Design review of a minibinder against a Prevotellaceae peptidase-domain protein

The target was a peptidase S24/S26A/S26B/S26C domain-containing protein from Prevotellaceae, and the sequence used may be a single domain of it.

Target sequence: MEGNEVRKALQANYINLAWLSRQWGITPQALSSRLNAKNFKHGYIIELTQILGKDIFGVGIKSDQQPILNVSANSTASLNEDNYPVIEYVSVPCFSGCIAIYYFGHDAAPKYNVGDIIFLQQANSITLGQIYFIITTSERFIRTILPATNEDNYRLVPLNTSYPEQEIKKKDILQAYKVFGSISREQT

Starting binder, 64 residues: QRERQLQALIEFLIEQSFEDGWALYQRLGGRLHFPDVPDGVLTKAEFRRFYTKRMREQLRARLQ

The predicted pose of the binder on its target:
């Protein structure tokens, strides 16, 4: 990040530079020098964020909403707003960067039940023993992913013990979304 | 060095957001769940433990 970009962010947030220099324990001239630098140190971004008590530089948790996607149509498309209609938005800060779905399956009961909102984030790699929403060419389901004896495969274990385990080839998984959490349906 | 700066930023962001997360948990009547959480409604101390664990994983994935 360049010093002039930092200066613009400070100005846009009405931060008084004389006050800032005092809080940072530096002279106004030293502050000006840092803000004129081509490369503004990442360590300075951390220090400024701590002094200001908010993330005006966008390096942390976004206060954005999570879209709840309508996945009722059978599709292998990636879970995002471009591919699926949004039913509504929720704002759960600890799930920033997630998308969500209403769960209508039975394969994850009693952990996840019909009407629960499930928070998902696409995984670049599989962590064994974790719970995933998995898309294959033919199915979409929730499973715990475990190692198989064959190194080219995974064991897919449903949370609902009434459903059978499966073994599939790693390459047959088109997408996997880590389950980050849920909001259970309100009981009536 | 860069790792220490990243870890310090992660811990700061977790601390900044915790009270809002706890308030949401209370407002939802304990219906906000993390994987591997025991059944039942969490105390504030228990919620902090699971919230912090999950947030570290999420922030590391996003900020690397």
């Amino acid at each position: 990040m360049e010093g002039n970009e930092v200066r613009k962010a400070l100005q846009a947030n009405y931060i008084n530079l004389a006050w800032l220099s005092r809080q940072w324990g530096i002279t106004p001239q030293a502050l000006s020098s840092r803000l004129n630098a081509k490369n503004f140190k990442h360590g300075y971004i951390i220090e400024l964020t701590q002094i200001l008590g908010k993330d005006i530089f966008g390096v942390g948790i976004k206060s954005d909403q999570q879209p709840i996607l309508n996945v009722s149509a059978n599709s292998t498309a990636s879970l995002n707003e471009d591919n699926y209609p949004v039913i509504e938005y929720v704002s759960v800060p600890c799930f920033s960067g997630c998308i969500a779905i209403y769960y209508f399956g039975h394969d994850a009961a009693p952990k996840y039940n019909v009407g629960d909102i499930i928070f998902l984030q696409q995984a670049n790699s599989i962590t064994l023993g974790q719970i995933y929403f998995i898309i294959t060419t033919s199915e979409r389901f929730i499973r715990t992913i475990l190692p198989a004896t064959n190194e080219d495969n995974y064991r897919l274990v449903p949370l609902n013990t009434s459903y059978p385990e499966q073994e599939i080839k790693k390459k047959d998984i088109l997408q996997a979304y880590k389950v980050f959490g849920s909001i259970s349906r309100e009981q009536t | 060095q860069r790792e220490r700066q990243l870890q310090a930023l992660i811990e700061f962001l977790i601390e900044q957001s915790f009270e809002d997360g706890w308030a949401l948990y209370q407002r939802l009547g304990g219906r906000l769940h993390f994987p591997d959480v025991p059944d039942g409604v969490l105390t504030k101390a228990e919620f902090r433990r699971f919230y912090t664990k999950r947030m570290r994983e999420q922030l590391r994935a996003r900020l690397q």

The site took in a target strand running through F180 to I183 and on into a loop at S184, a largely hydrophobic loop from V92 to S96, and a helix carrying I46 and T49 followed by a loop at V59 to I61. In the starting design, the binder's short strand paired with the target strand, and its two helices covered the rest.

Nothing was assayed, and all structures and effects on binding were predicted by a model. Each round made one or more replacements in the template, meaning the best design up to that point.

Round 1 made L63V near the end of the binder's second helix, where the leucine only grazed target V59. Predicted binding after the replacement was about unchanged. The valine had no lasting contact, and contacts gained elsewhere, including a salt bridge from binder D39 to target K111, brought no clear benefit. The position was probably too peripheral to matter, and the starting design remained the template.

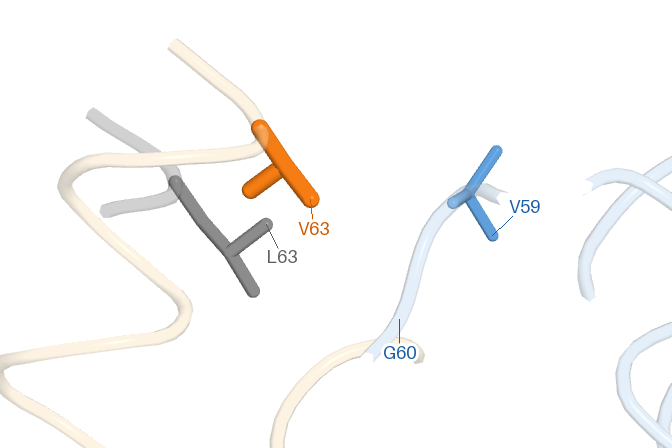
L63V beside target V59 and G60, with the old side chain in gray, the new one in orange and target residues in blue. In every panel, a dashed line is a polar contact in that particular model; some don't hold up in repeat predictions, and the text doesn't count them.

Round 2 combined L24F/L32Y. Binder L24, in the first helix, had rested on target V92, and L32, in the strand, on target F95. With the pair introduced, the computed verdict was a large impairment. The binder could no longer be placed reliably, so there were no new contacts to interpret. Larger aromatic rings may have crowded the hydrophobic loop, but the loss could not be assigned to either replacement, and both were dropped.

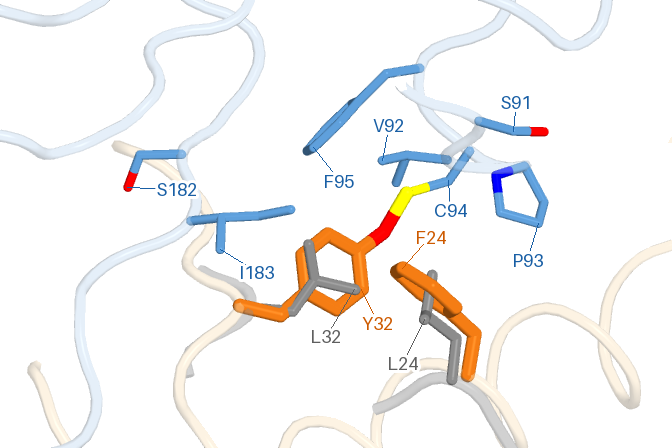
L24F/L32Y with target S91 to F95, S182 and I183.

Round 3 made L24Q alone, again replacing the leucine that lay against target V92. In the prediction, this likely made the binder neither tighter nor looser than the template. The glutamine still touched V92 and added a hydrogen bond to the backbone of target S91, which may have offset its weaker hydrophobic character. It was not kept, and it left open whether a ring would fit here.

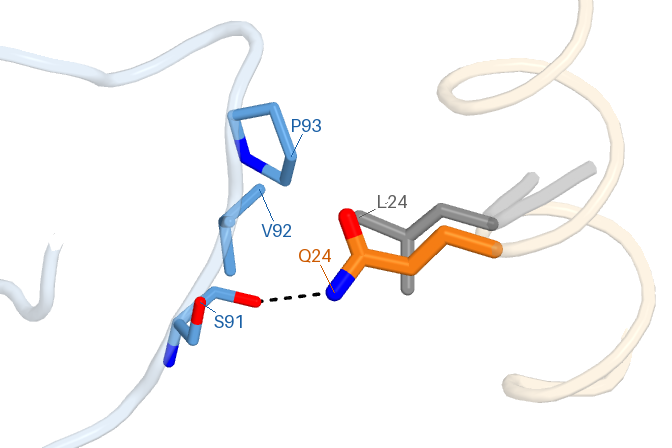
L24Q with target S91, V92 and P93.

Round 4 made R31L in the loop before the binder's strand. The arginine had paired backbone to backbone with target S184, hydrogen-bonded to that backbone through its side chain, and leaned on target E186. The replacement was flagged as a predicted affinity loss and set aside. No dependable binding geometry emerged. A leucine side chain cannot donate hydrogen bonds, so it probably suited this polar stretch poorly.

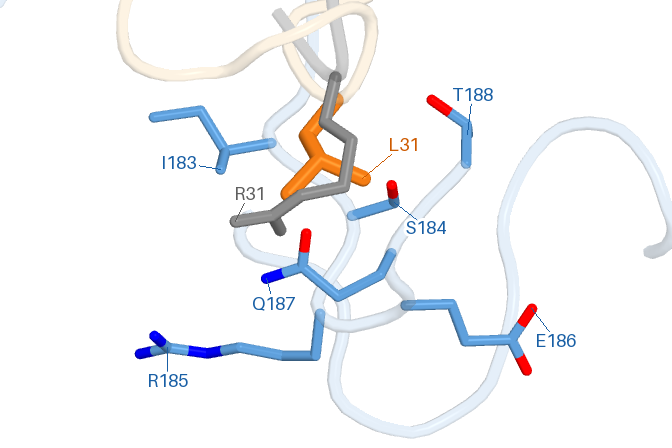
R31L with the target segment from I183 to T188.

Round 5 combined Q5V/H33Q. Binder Q5, in the first helix, had touched target I46, while H33, in the strand, had paired with the backbone of target S182 and hydrogen-bonded to S184. The pair seemed to diminish modelled affinity greatly and was discarded. The binder's placement became uncertain. Disturbed strand pairing was a plausible cause, although the effects of the two replacements could not be separated.

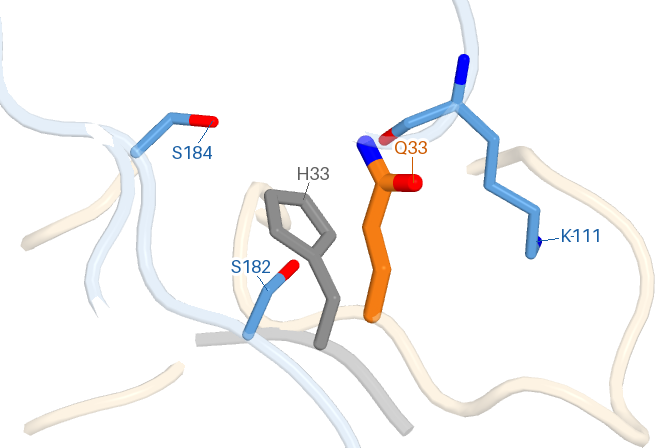
H33Q with target K111, S182 and S184.

Round 6 made R62Y in the second helix, where the arginine had hydrogen-bonded to target S96. Of the template and this variant, the better predicted binder was the template, which stayed. The variant settled into no trustworthy arrangement on the target. A rigid, neutral ring may have been unable to reach polar partners as the flexible, charged arginine did.

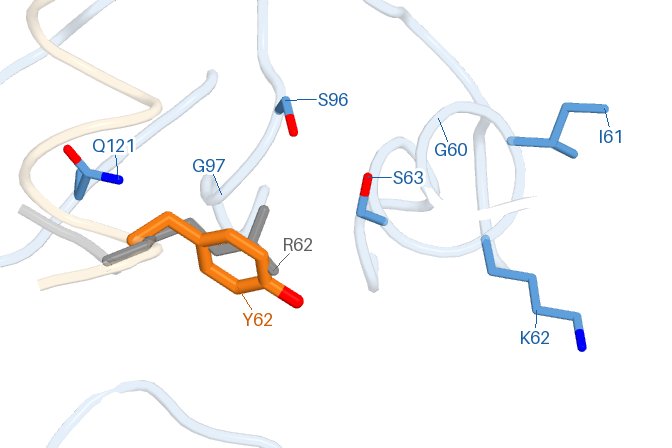
R62Y with target G60 to S63, S96, G97 and Q121.

Round 7 made P35V just after the binder's strand, where the proline had sat against target F180 and G181. Predicted binding after the replacement was improved. The valine packed against target I131, V179 and F180 and formed a backbone-to-backbone hydrogen bond with F180. Proline has no amide hydrogen to donate, so replacing it probably extended the strand pairing, helped by valine's preference for extended backbones. Binder R54 also gained contact with target C94. The P35V variant became the template.

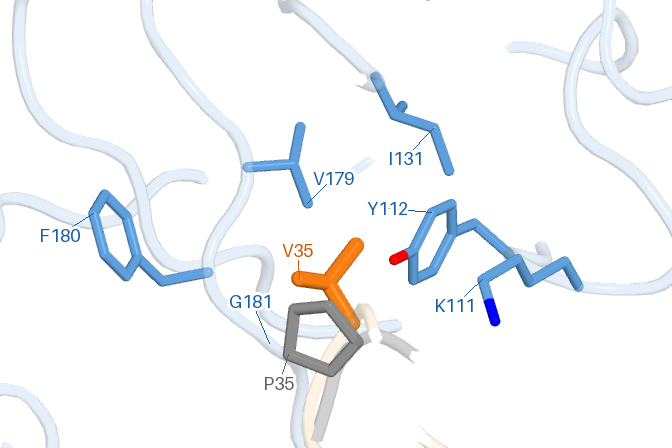
P35V with target K111, Y112, I131 and V179 to G181.

Round 8 made E57Q in the second helix, at a glutamate that just brushed target F180. With this replacement introduced, the computed verdict was essentially no change. The glutamine held no stable contact, and elsewhere the second helix gained contacts while the first lost some. The charge at this marginal position apparently mattered little, and the template was retained.

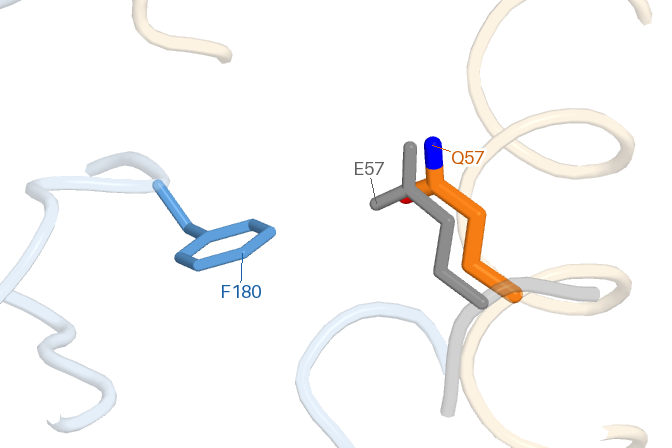
E57Q with target F180.

Round 9 made H33N, at the strand histidine that bonded to target S182 and S184. According to the model, this likely made the binder looser than the template, and it was not kept. The binder adopted a different pose, in which the asparagine had no consistent target partner. With round 5, this suggested that an amide did not readily stand in for the histidine ring, though only this round tested the position alone.

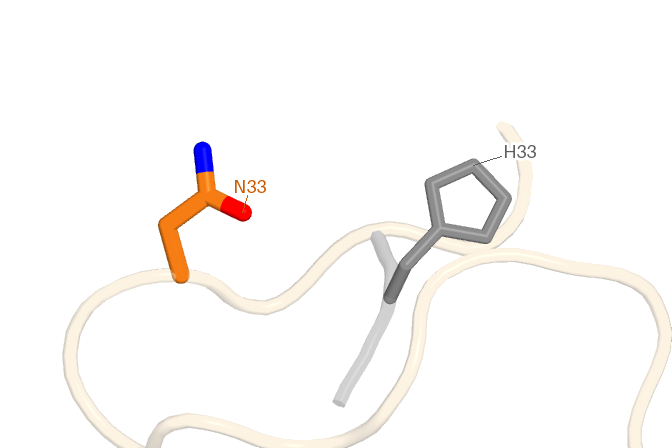
H33N, with the old binder laid onto the new pose and no target residue near enough to draw.

Round 10 made Q58F in the second helix, where the glutamine had lain against target S96 and hydrogen-bonded to its backbone. The replacement was flagged as a large predicted affinity loss and rejected. The binder shifted to another pose, with the phenylalanine only skimming target V114. The ring could not supply the hydrogen bond and may also have been too bulky beside the loop.

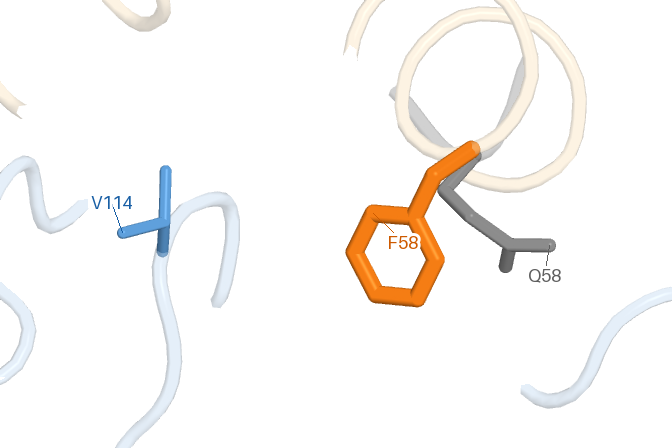
Q58F with target V114, the old binder laid onto the new pose.

Round 11 made L59Y at the neighbouring helix position, where the leucine had contacted target I61. The replacement seemed to enhance modelled affinity. The tyrosine spread over target G60 and I61 and hydrogen-bonded to the I61 backbone. Glycine leaves the main chain accessible, which probably suited a flat ring with a polar tip. Binder R62 also came to rest on target I61. L59Y joined P35V in the template.

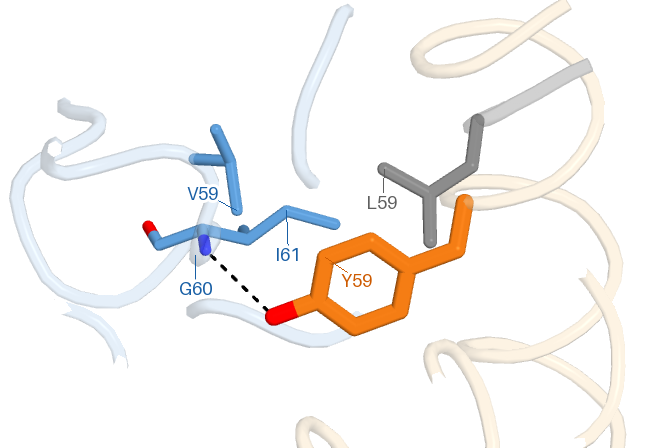
L59Y with target V59, G60 and I61.

Round 12 combined L6F/V37Q, in the first helix and the loop after the strand respectively. Neither old residue had a persistent target contact. Of the template and this variant, the better predicted binder was the variant, by a wide margin. Neither new residue engaged the target steadily, and binder R31 and R62 lost contacts with target I183 and G60, so the contacts did not explain the gain. An effect on the binder's own fold was one possibility. Both replacements entered the template.

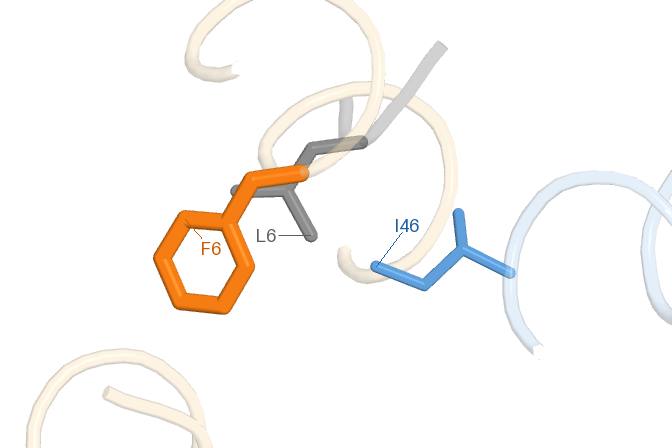
L6F with target I46.

Round 13 combined F6L/E57Q, restoring the leucine in the first helix and neutralizing the glutamate in the second. Neither position had been in regular contact with the target. Predicted binding afterwards was roughly unchanged, and the template kept F6 and E57. The new L6 and Q57 lightly touched target Q50 and F180 respectively. Since E57Q had been neutral before, this pointed to V37Q as the likelier source of the gain in round 12, although it was never tried alone.

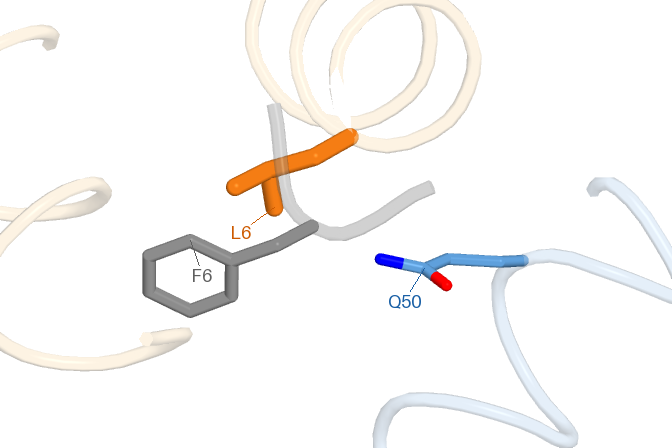
F6L with target Q50.

Round 14 combined D39P/E46Q, at acidic residues in the binder's loop and second helix that had no settled target partners. With both introduced, the computed verdict was no appreciable change. The new residues also stayed off the interface, which probably explained the indifference, although binder R31 regained contact with target I183. Neither was carried forward.

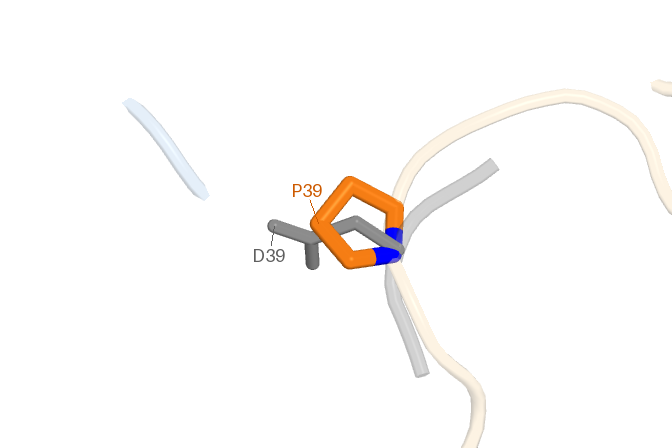
D39P, with no target residue near enough to draw.

Round 15 combined R31V/Q58V. In the template, binder R31 hydrogen-bonded to target S184 and lay along S184 and Q187. Binder Q58 touched target I61, C94 and S96 and bonded to the backbone of P93, C94 and S96. The pair likely made the binder much looser in the prediction, and it was dropped. V31 kept only its backbone pairing with target S184, and V58 only its packing against S96. Short nonpolar side chains probably left target backbone groups without partners at both places, but each one's share of the loss was unknown.

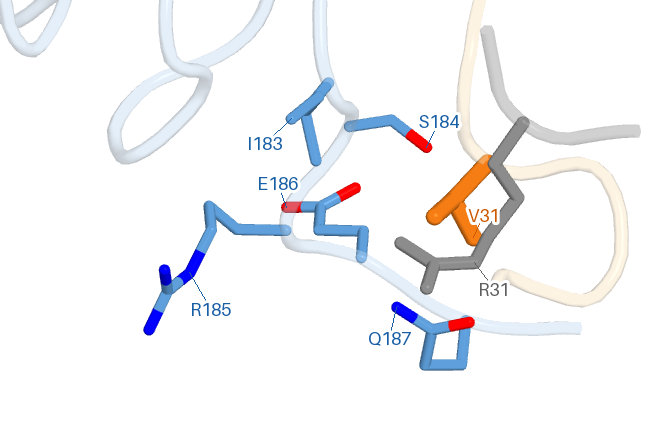
R31V with target I183 to Q187.

Round 16 made D39P alone, at the loop aspartate that had no lasting hold on the target. It was flagged as probably neutral for predicted affinity, and the template stood. The proline made no stable contact, and binder R31 again picked up target I183. As in round 14, this part of the loop appeared to tolerate a stiffer backbone and the loss of a charge.

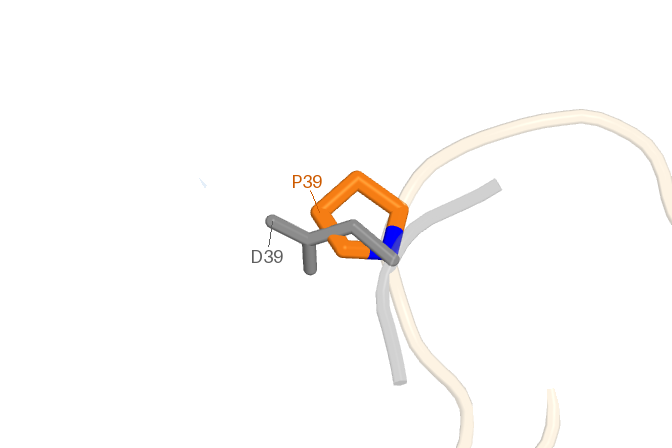
D39P, with no target residue within drawing range.

Round 17 combined R31N/R54Y. Binder R31 had engaged target S184 and Q187, while R54, in the second helix, had touched target C94 and F180 and bonded to the C94 backbone. The pair seemed to diminish modelled affinity and was not adopted. N31 retained only the bonds made by its own backbone. Y54 lay against target F95 and F180 and bonded to the F180 backbone, giving up C94, and binder Q58 lost its contacts with target I61 and P93. Losing the reach of R31 would fit the other variants at that position, but R54Y may also have contributed.

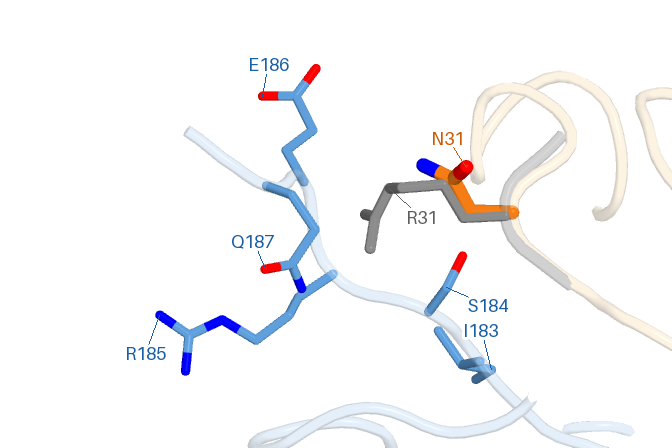
R31N with target I183 to Q187.

The best design of the series was the round 12 variant, carrying L6F/P35V/V37Q/L59Y. It was predicted to bind far better than the starting design, and its interface was modelled with confidence.

Final binder: QRERQFQALIEFLIEQSFEDGWALYQRLGGRLHFVDQPDGVLTKAEFRRFYTKRMREQYRARLQ

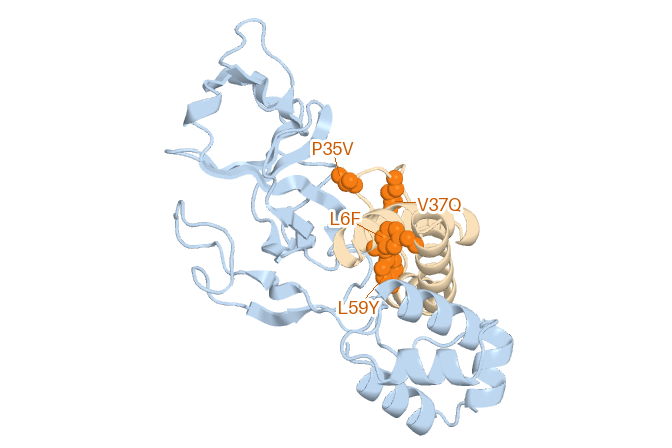
The whole final complex, with the target in pale blue, the binder in pale orange and the side chains of L6F/P35V/V37Q/L59Y as orange spheres.

The predictions favored a binder that paired its backbone with target F180, S182 and S184, through binder positions 35, 33 and 31. Position 35 did better with valine than proline, apparently for its free backbone amide and compact hydrophobic side chain. Histidine at 33 and arginine at 31 added side-chain hydrogen bonds to target S184. In the second helix, the favored residues combined packing with polar contacts: glutamine at 58 for the backbone of target P93, C94 and S96, tyrosine at 59 for target G60 and I61, and arginine at 62, which ended in a salt bridge with target D64.

Around these, binder L24, L32, F34, Y51 and M55 gave hydrophobic cover to target V92, C94 and F95, while binder L9, F12 and L13, which were never varied, lay along the target helix and the loop after it. Binder F6 and Q37 were favored together, with the indirect evidence leaning toward Q37. L24Q and the replacements tried at binder positions 39, 46, 57 and 63 made little difference. The predictions argued against shortening binder R31, exchanging H33 for an amide, or placing an aromatic ring at 58 or 62, and against enlarging L24 and L32 together.